# Designing a nanobody against a Staphylococcus late competence protein

The target, a late competence protein from Staphylococcus, possibly just one domain: MKLLFKNIFDKAIHENVTDVHFIPNQNKVKIKFRKKAFLVTVETIETNTYKKLLTYMKYQAGLDVSKHNAAQSGRYAYKLKQLYYLRISTLPLSLGYESCVVRIIPQYFQKQQKFKVSINYSN

The starting nanobody, numbered sequentially along its chain rather than by an antibody scheme: QVQLVESGGGSVQAGGSLRLSCAASGNISNFKFMGWFRQGPGKEREGVASITIEDRITYYTDSVKGRFTISQDNAKNTIYLQMNSLKPEDTAMYFCAGIYSASDDDDEYGPKHYWGRGTQVTVSS

The predicted pose of the binder on its target:
């Protein structure tokens, strides 16, 4: 699951995507990227693959991996060339299905601000 | 801040019908997923019916399939739950909820859950 997560989110970050959406439909899950005003389907994966990926994302964001009928929200600090915060929100749709929306937030503004403040106090 | 307000609950005899409404104070198209959840006495909250706002893909728990229908009216910023052939086991507090993510939100208002306060549905035998 780590490699699948990396393939999806590295592509999203490279393309300056703000949101990644996981939309279950029957035995498949559509992966959509928000590019400006549009959601674009970029990939479709099997539901069983999605359930494993969602468990991985829940674990990384400190969510309860055993709860499928609760709305959950958390944050995953993801390092690529720079640090990104992935704000992960899940909502149960019906028995056995969960939706997931991930917002990608570059932390370089916070890191630049923190570094600027730290230099001032140390100097 | 977005609010979700449910209405249409009440008491009805078994076999009857009710229509629940969930009005959003903001633009419903900024919700990516919305749905109806219920909590019966001494039970955990469970999903009943859900809809993807853009694609209008609907989901139902098995116990309500064929009896309940979720729908949306974007002009009224509202989703509905038509509940037909009601049974006593459908008695619960019904909540509207969704994942909200507007493209113009700052980090504080990113993907968020919003929940209504609920509307009571009581089905007598």
């Amino acid at each position: 699951m780590k490699l699948l997560f990396k393939n999806i989110f590295d592509k999203a970050i490279h393309e300056n995507v703000t949101d990644v959406h996981f939309i279950p439909n029957q035995n498949k899950v559509k992966i959509k990227f928000r590019k400006k005003a549009f959601l674009v389907t970029v990939e479709t994966i099997e539901t069983n693959t999605y359930k494993k990926l969602l468990t991985y994302m829940k674990y990384q964001a400190g969510l309860d991996v055993s709860k499928h009928n609760a709305a959950q929200s958390g944050r995953y600090a993801y390092k690529l060339k720079q640090l990104y915060y992935l704000r992960i929100s899940t909502l149960p749709l019906s028995l056995g299905y969960e939706s997931c929306v991930v917002r990608i937030i570059p932390q370089y503004f916070q890191k630049q601000q923190k570094f600027k403040v730290s230099i001032n106090y140390s100097n | 801040q977005v609010q979700l307000v449910e209405s249409g609950g009440g008491s009805v005899q078994a076999g009857g019908s009710l229509r629940l409404s969930c009005a959003a104070s903001g633009n419903i198209s900024n919700f990516k997923f919305m749905g109806w959840f219920r909590q019966g006495p001494g039970k955990e909250r469970e999903g009943v019916a859900s809809i993807t706002i853009e694609d209008r893909i609907t989901y139902y728990t098995d116990s309500v399939k064929g009896r309940f229908t979720i729908s949306q009216d974007n002009a009224k910023n509202t989703i509905y739950l038509q509940m037909n052939s009601l049974k006593p086991e459908d008695t619960a507090m019904y909540f509207c909820a969704g994942i909200y993510s507007a493209s113009d939100d700052d980090d504080e208002y990113g993907p968020k859950h919003y929940w209504g306060r609920g509307t009571q549905v009581t089905v007598s035998s």

All structures and binding outcomes here are computed predictions, not laboratory measurements.

## 1. K32A + Y109H

After K32A + Y109H, is the binder predicted to hold the target more or less avidly?

Prediction: Much more avidly, it seems.

The starting design cannot be placed reliably on the target, but this variant can. In CDR1, A32 lightly touches target H21 and V101, where a long, charged lysine may not have fitted. H109 in CDR3 makes no lasting contact. This pair alone cannot show which swap matters. The variant becomes the incumbent, the best design so far.

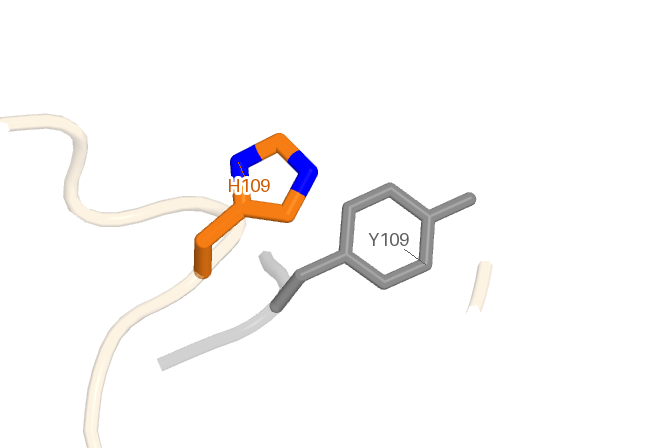
Y109H, with the old side chain gray and the new one orange; target residues, blue in these close-ups, are too distant to appear. These views use one predicted model apiece and draw its polar contacts as dashes; a bond that most other predictions lack is treated as absent in the text.

## 2. S50T + S101G + S103Q

Does S50T + S101G + S103Q improve or worsen predicted binding?

Prediction: Improves it.

In CDR2, S50 only grazes target P92 and L93, whereas T50, with its extra methyl, rests against L93. In CDR3, S101 hydrogen-bonds to target D19 and H21, and through its backbone to R34. G101 gives up the D19 bond and uses its backbone for both H21 and R34, perhaps letting the loop lie closer. Binder position 103 moves from target R34 to T18, and binder H113 gains contact with target S73. All three swaps enter the incumbent, sharing the credit.

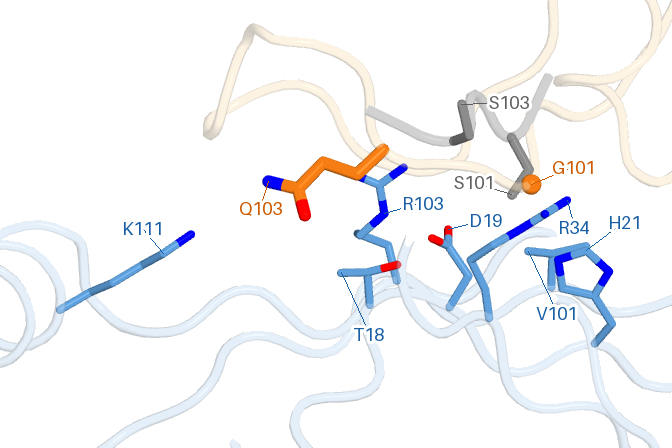
S101G and S103Q, with target T18, D19, H21 and R34.

## 3. E54L + D107I

Is E54L + D107I likely to make the binder stickier toward the target?

Prediction: No, likely far less sticky.

CDR2 position 54 touches target L39 either way. In CDR3, D107 has no steady partner, and I107 only brushes target R87, R103 and I105. Removing two acids may be costly against a surface rich in lysine and arginine, though no lost contact shows this. The incumbent stays.

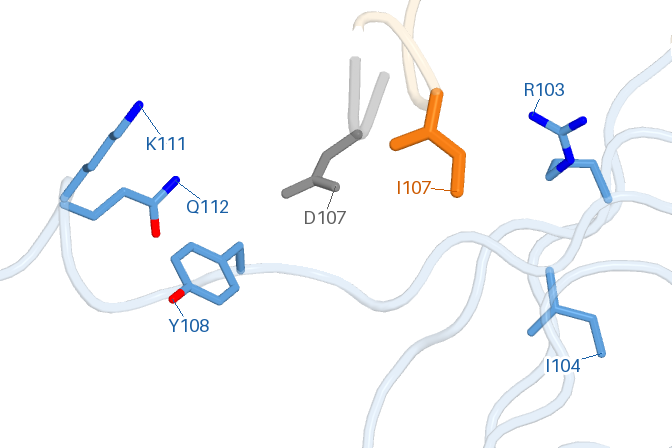
D107I, with target R103, I104, Y108 and K111.

## 4. H113Y

Does H113Y leave predicted binding intact?

Prediction: No, it impairs binding severely.

In CDR3, H113 lies against target A71, Q72, S73 and S89 and hydrogen-bonds to the T90 backbone. Tyrosine loses S73 but adds packing with T90 and L91 and a bond to the Q72 backbone. These contacts do not explain the loss; possibly the larger ring strains the fit. Histidine stays.

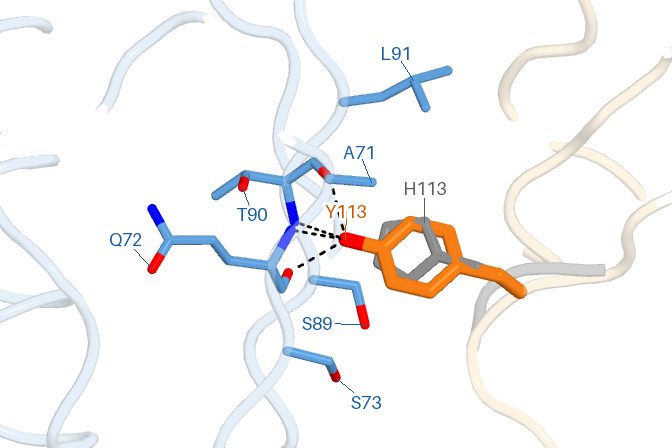
H113Y, with target A71, Q72, S73, S89, T90 and L91.

## 5. G101K + A102Q + E108I

Does G101K + A102Q + E108I make this a weaker binder in the predictions?

Prediction: Yes, a much weaker binder.

These CDR3 swaps leave no dependable model of the complex. In the incumbent, the G101 backbone bonds to target H21 and R34, A102 touches target R34 and bonds through its backbone to R103, and E108 grazes target R87. Added bulk and a more positive charge could both be unwelcome among these arginines. None of the swaps is kept.

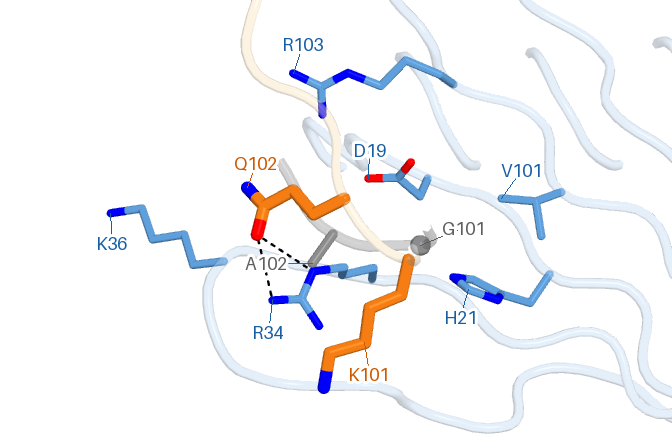
G101K and A102Q, with target D19, H21, R34 and R103.

## 6. D107N + P111Y

State whether D107N + P111Y is favourable or unfavourable for predicted binding.

Prediction: Strongly unfavourable.

CDR3 position 107 remains without a stable contact. P111 merely skims target R87, whereas Y111 reaches target D19, V101 and R103, hydrogen-bonding to H21 and, through its backbone, to S89. However, the binder shifts, and its A32, F33 and I99 lose their contacts with target H21, I23 and V101, respectively. The new ring may be displacing a better arrangement. The incumbent holds.

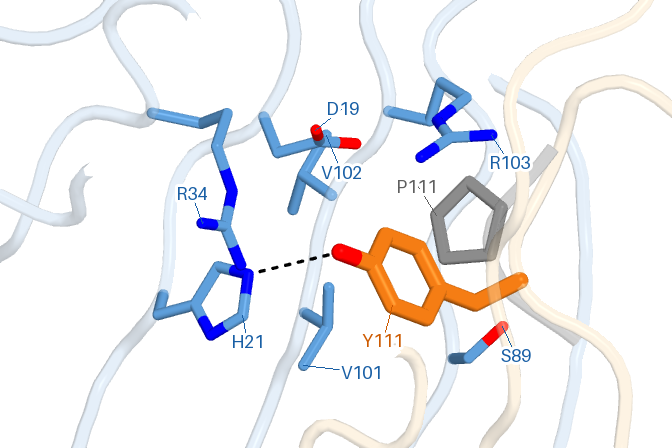
P111Y, with target D19, H21, S89, V101 and R103.

## 7. F33Y

After F33Y, is the binder predicted to hold the target more or less avidly?

Prediction: Apparently neither; binding looks about the same.

In CDR1, both rings sit against target I23, L93, S99 and V101. The tyrosine adds a hydrogen bond to the target's F22 backbone, and binder E108 gains contact with target I105. The new bond may only repay the cost of taking a hydroxyl out of water. The incumbent keeps F33.

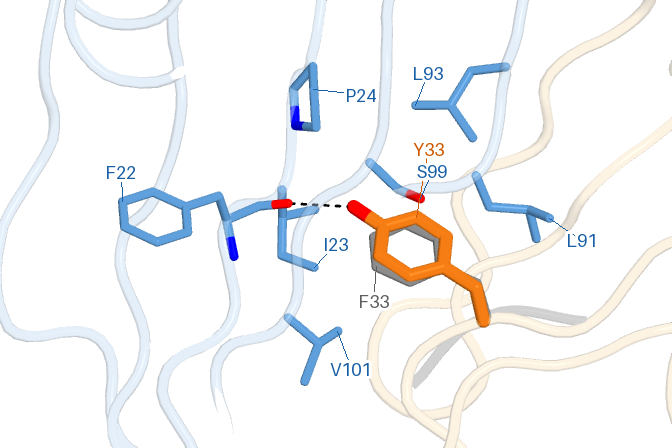
F33Y, with target F22, I23, L93, S99 and V101.

## 8. E54D + G101T

Does E54D + G101T improve or worsen predicted binding?

Prediction: Worsens it.

In CDR2, D54 keeps the contact with target L39 and adds a salt bridge to target K32. In CDR3, T101 trades glycine's backbone bonds to target H21 and R34 for one to R103. Among other changes, binder E44 gains a bond to target N69, while binder A32 and I99 lose target H21 and T90. A branched residue at 101 may unsettle the loop, although the two swaps are not separated. Neither is kept.

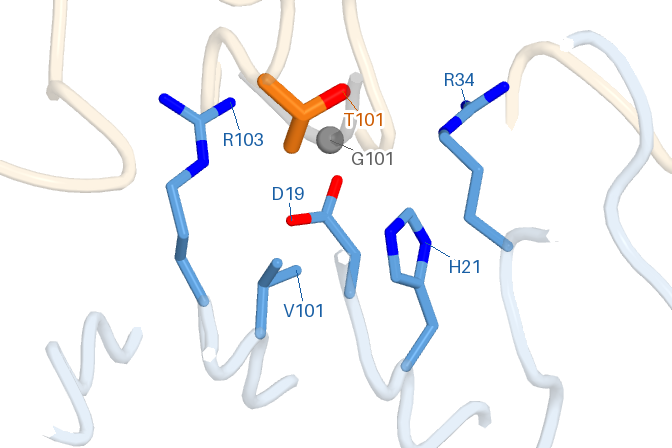
G101T, with target H21, R34 and R103.

## 9. D55Y + Y59L

Is D55Y + Y59L likely to make the binder stickier toward the target?

Prediction: No, likely much less sticky.

Both swaps lie in CDR2. D55 forms salt bridges with target K30 and K32; uncharged Y55 only touches and hydrogen-bonds to K32. Y59 bonds to the target's P24 backbone and lies against P24 and L93, while L59, lacking a hydroxyl, simply touches P24 and Y97. The binder shifts, and its F33 loses target L93. Either loss of polar contacts could account for the decline. The incumbent remains.

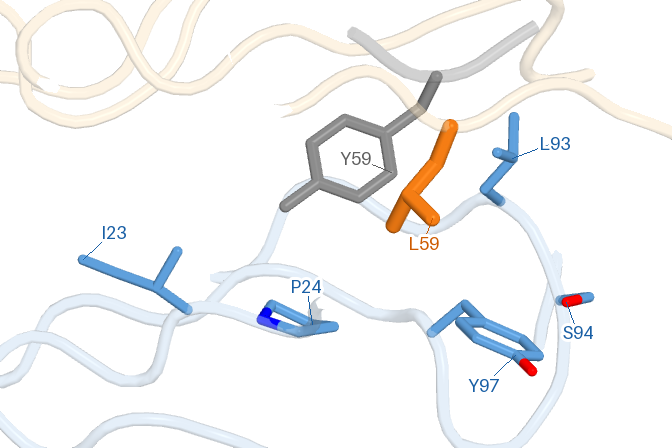
Y59L, with target P24, L93 and Y97.

## 10. H109Y

Does H109Y leave predicted binding intact?

Prediction: Yes, essentially untouched.

Restoring the original CDR3 tyrosine adds packing and a hydrogen bond with target Q110, where histidine has no steady partner. Since either residue serves here, K32A probably drives the gain in variant 1. The incumbent keeps H109.

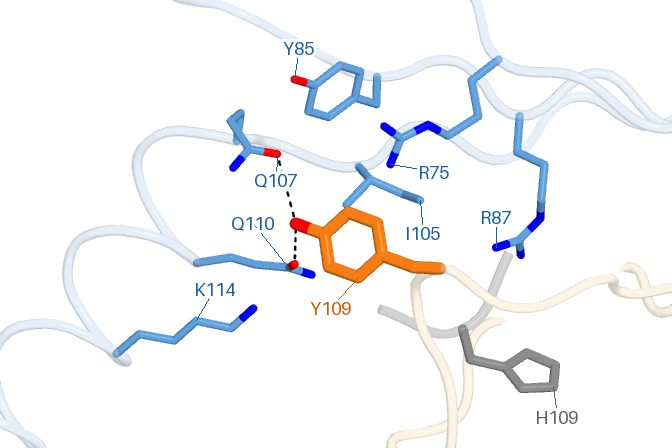
H109Y, with the old binder laid onto the new pose, near target R87, I105 and Q110.

## 11. A32Y + A102Y

Does A32Y + A102Y make this a weaker binder in the predictions?

Prediction: Yes, far weaker.

A32 in CDR1 fits against target H21, and A102 in CDR3 against target R34, with a backbone bond to R103. With tyrosines at both positions, the binder has no reliable placement. At least one site probably lacks room for a ring. Both alanines stay.

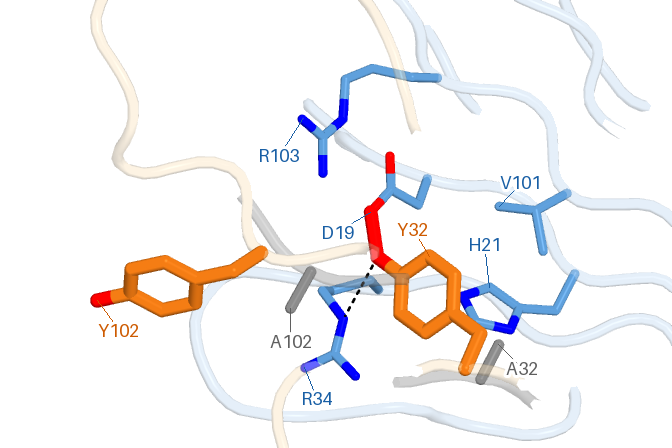
A32Y and A102Y, with target H21, R34 and R103.

## 12. Y59K + Y100L + G101V

State whether Y59K + Y100L + G101V is favourable or unfavourable for predicted binding.

Prediction: Highly unfavourable.

Again no trustworthy complex emerges. The variant removes the CDR2 tyrosine that meets target P24 and L93, and a CDR3 tyrosine that grazes target V101. It also adds a branched side chain where the G101 backbone bonds to target H21 and R34. Any of these could be responsible, and the incumbent stands.

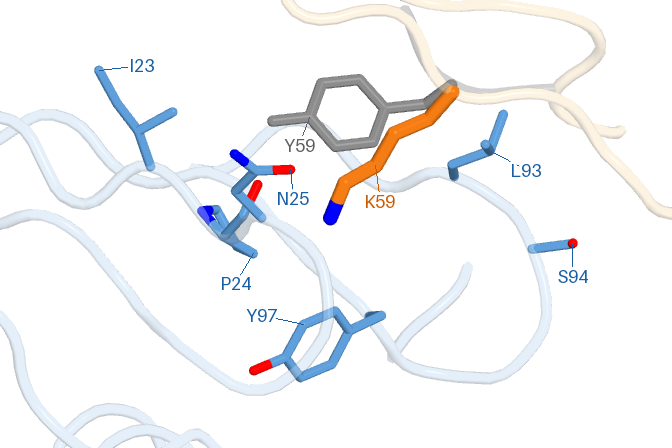
Y59K, with target P24, N25, L93 and Y97.

## 13. F33I + I57V + D107E

After F33I + I57V + D107E, is the binder predicted to hold the target more or less avidly?

Prediction: Far less avidly, it seems.

In CDR1, I33 keeps target L93 and S99 and gains L91, but loses I23 and V101. CDR2 position 57 still touches target N25, and CDR3 position 107 still has no firm contact. Binder Y60 gains a backbone bond to target S94, while binder H113 loses target S73. These modest changes do not readily explain so large a drop. The incumbent stays.

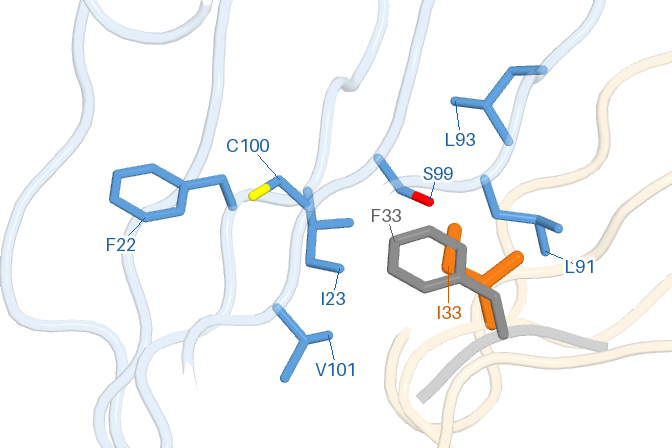
F33I, with target I23, L91, L93, S99 and V101.

## 14. I99P + D107E

Does I99P + D107E improve or worsen predicted binding?

Prediction: Worsens it greatly.

The binder's position becomes uncertain. In CDR3, I99 covers target S89, T90, L91 and V101. Proline offers less reach and constrains the backbone, making it a plausible cause. D107 has no lasting target contact, yet D107E appears in two poor variants and cannot be cleared. Neither swap is kept.

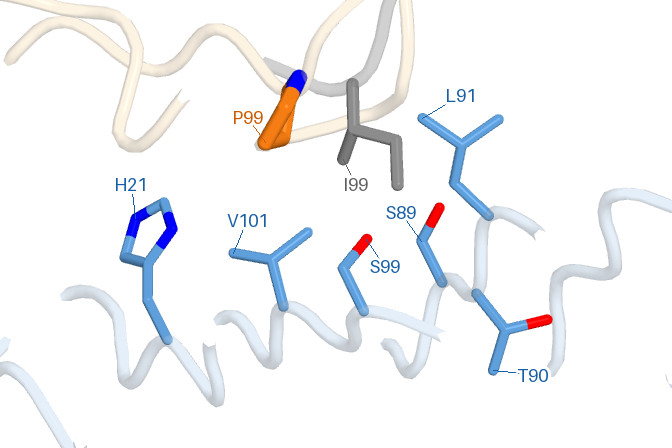
I99P, with target S89, T90, L91 and V101.

## 15. F33T

Is F33T likely to make the binder stickier toward the target?

Prediction: Yes, likely stickier.

In CDR1, threonine gives up the ring's contacts with target I23, L93 and V101, but still touches S99 and now hydrogen-bonds to it. Binder S29 gains a backbone bond to target R34, binder E54 gains a salt bridge to target K32, and binder H113 loses target S73. A small polar residue may let the loops settle better; isoleucine, in variant 13, has no hydroxyl to offer target S99. F33T joins the incumbent.

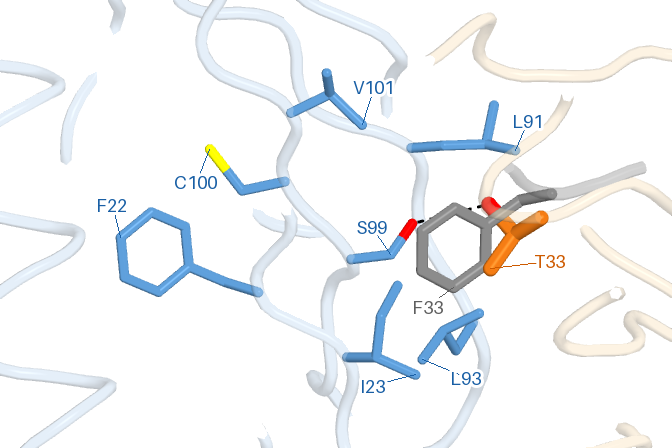
F33T, with target I23, L93, S99 and V101.

## 16. A32L

Does A32L leave predicted binding intact?

Prediction: No, it badly impairs binding.

A32 in CDR1 nestles against target H21, and leucine alone is enough to leave the binder without a credible placement. Designs with lysine or tyrosine here share that problem, suggesting a space too tight for large side chains, whatever their chemistry. Alanine stays.

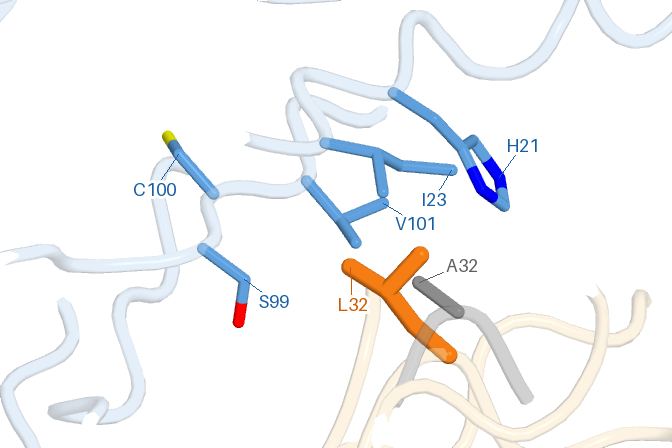
A32L, with target H21, I23 and V101.

## 17. Y100R

Does Y100R make this a weaker binder in the predictions?

Prediction: Yes, much weaker.

In CDR3, Y100 only skims target V101 and R103, and arginine retains just the V101 contact. The larger changes are indirect: binder G101 loses its backbone bonds to target H21 and R34, and binder S29 loses its bond to R34. Binder Y59 and Y60 gain contacts with target S94, and binder A102 with target D19, without compensating. The tyrosine may support the loop's shape, or the new charge may be repelled by target R103. The incumbent is unchanged.

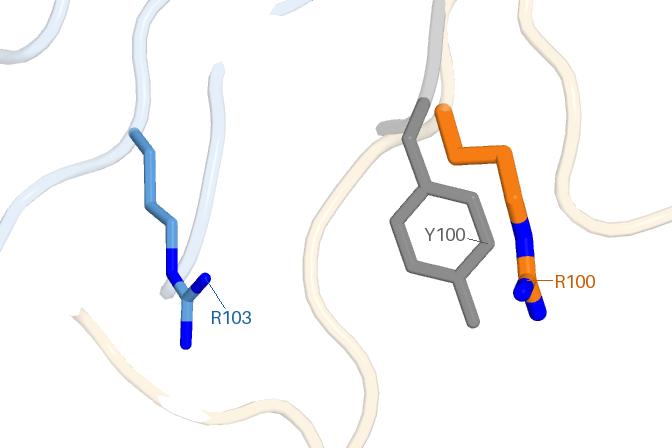
Y100R, with target R103.

## The resulting design

Variant 15 is the best overall. It carries K32A + F33T + S50T + S101G + S103Q + Y109H, has a confidently modelled interface, and is predicted to bind far better than the starting design.

Its sequence: QVQLVESGGGSVQAGGSLRLSCAASGNISNFATMGWFRQGPGKEREGVATITIEDRITYYTDSVKGRFTISQDNAKNTIYLQMNSLKPEDTAMYFCAGIYGAQDDDDEHGPKHYWGRGTQVTVSS

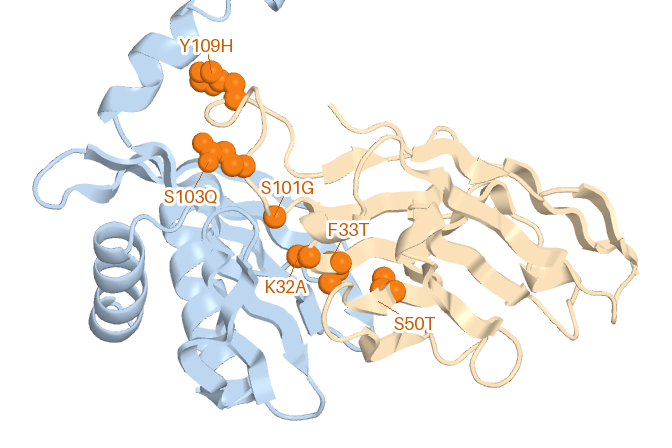
The whole final complex, with the target pale blue, the binder pale orange and side chains that differ from the start as orange spheres.

## What this target wants from a binder

The predictions favour small residues around target H21 and R34: alanine at binder 32, glycine at 101 and alanine at 102, with the latter two bonding through their backbones. Position 32 has the clearest evidence, since the others change only in combinations. At binder 33, threonine bonding to target S99 is preferred to an aromatic ring.

In CDR2, the favoured design pairs acidic E54 with target K32, and D55 with target K30 and K32. Binder Y59 offers a hydroxyl to the target's P24 backbone and joins T50 against target L93, while framework F37 covers target L91 and P92.

In CDR3, the predictions favour keeping hydrophobic I99 against target S89 to L91 and V101, tyrosine at 100, and histidine at 113, where it bonds to the target's T90 backbone. Binder 109 accepts histidine or tyrosine.

The swaps most clearly disfavoured are leucine at binder 32, arginine at 100 and tyrosine at 113. Combinations also argue against bulk at 101, 102 or 111, proline at 99, and removing the CDR2 acids or Y59. Extra contacts alone do not reliably improve predicted binding; a close fit that preserves the backbone hydrogen bonds seems to matter more.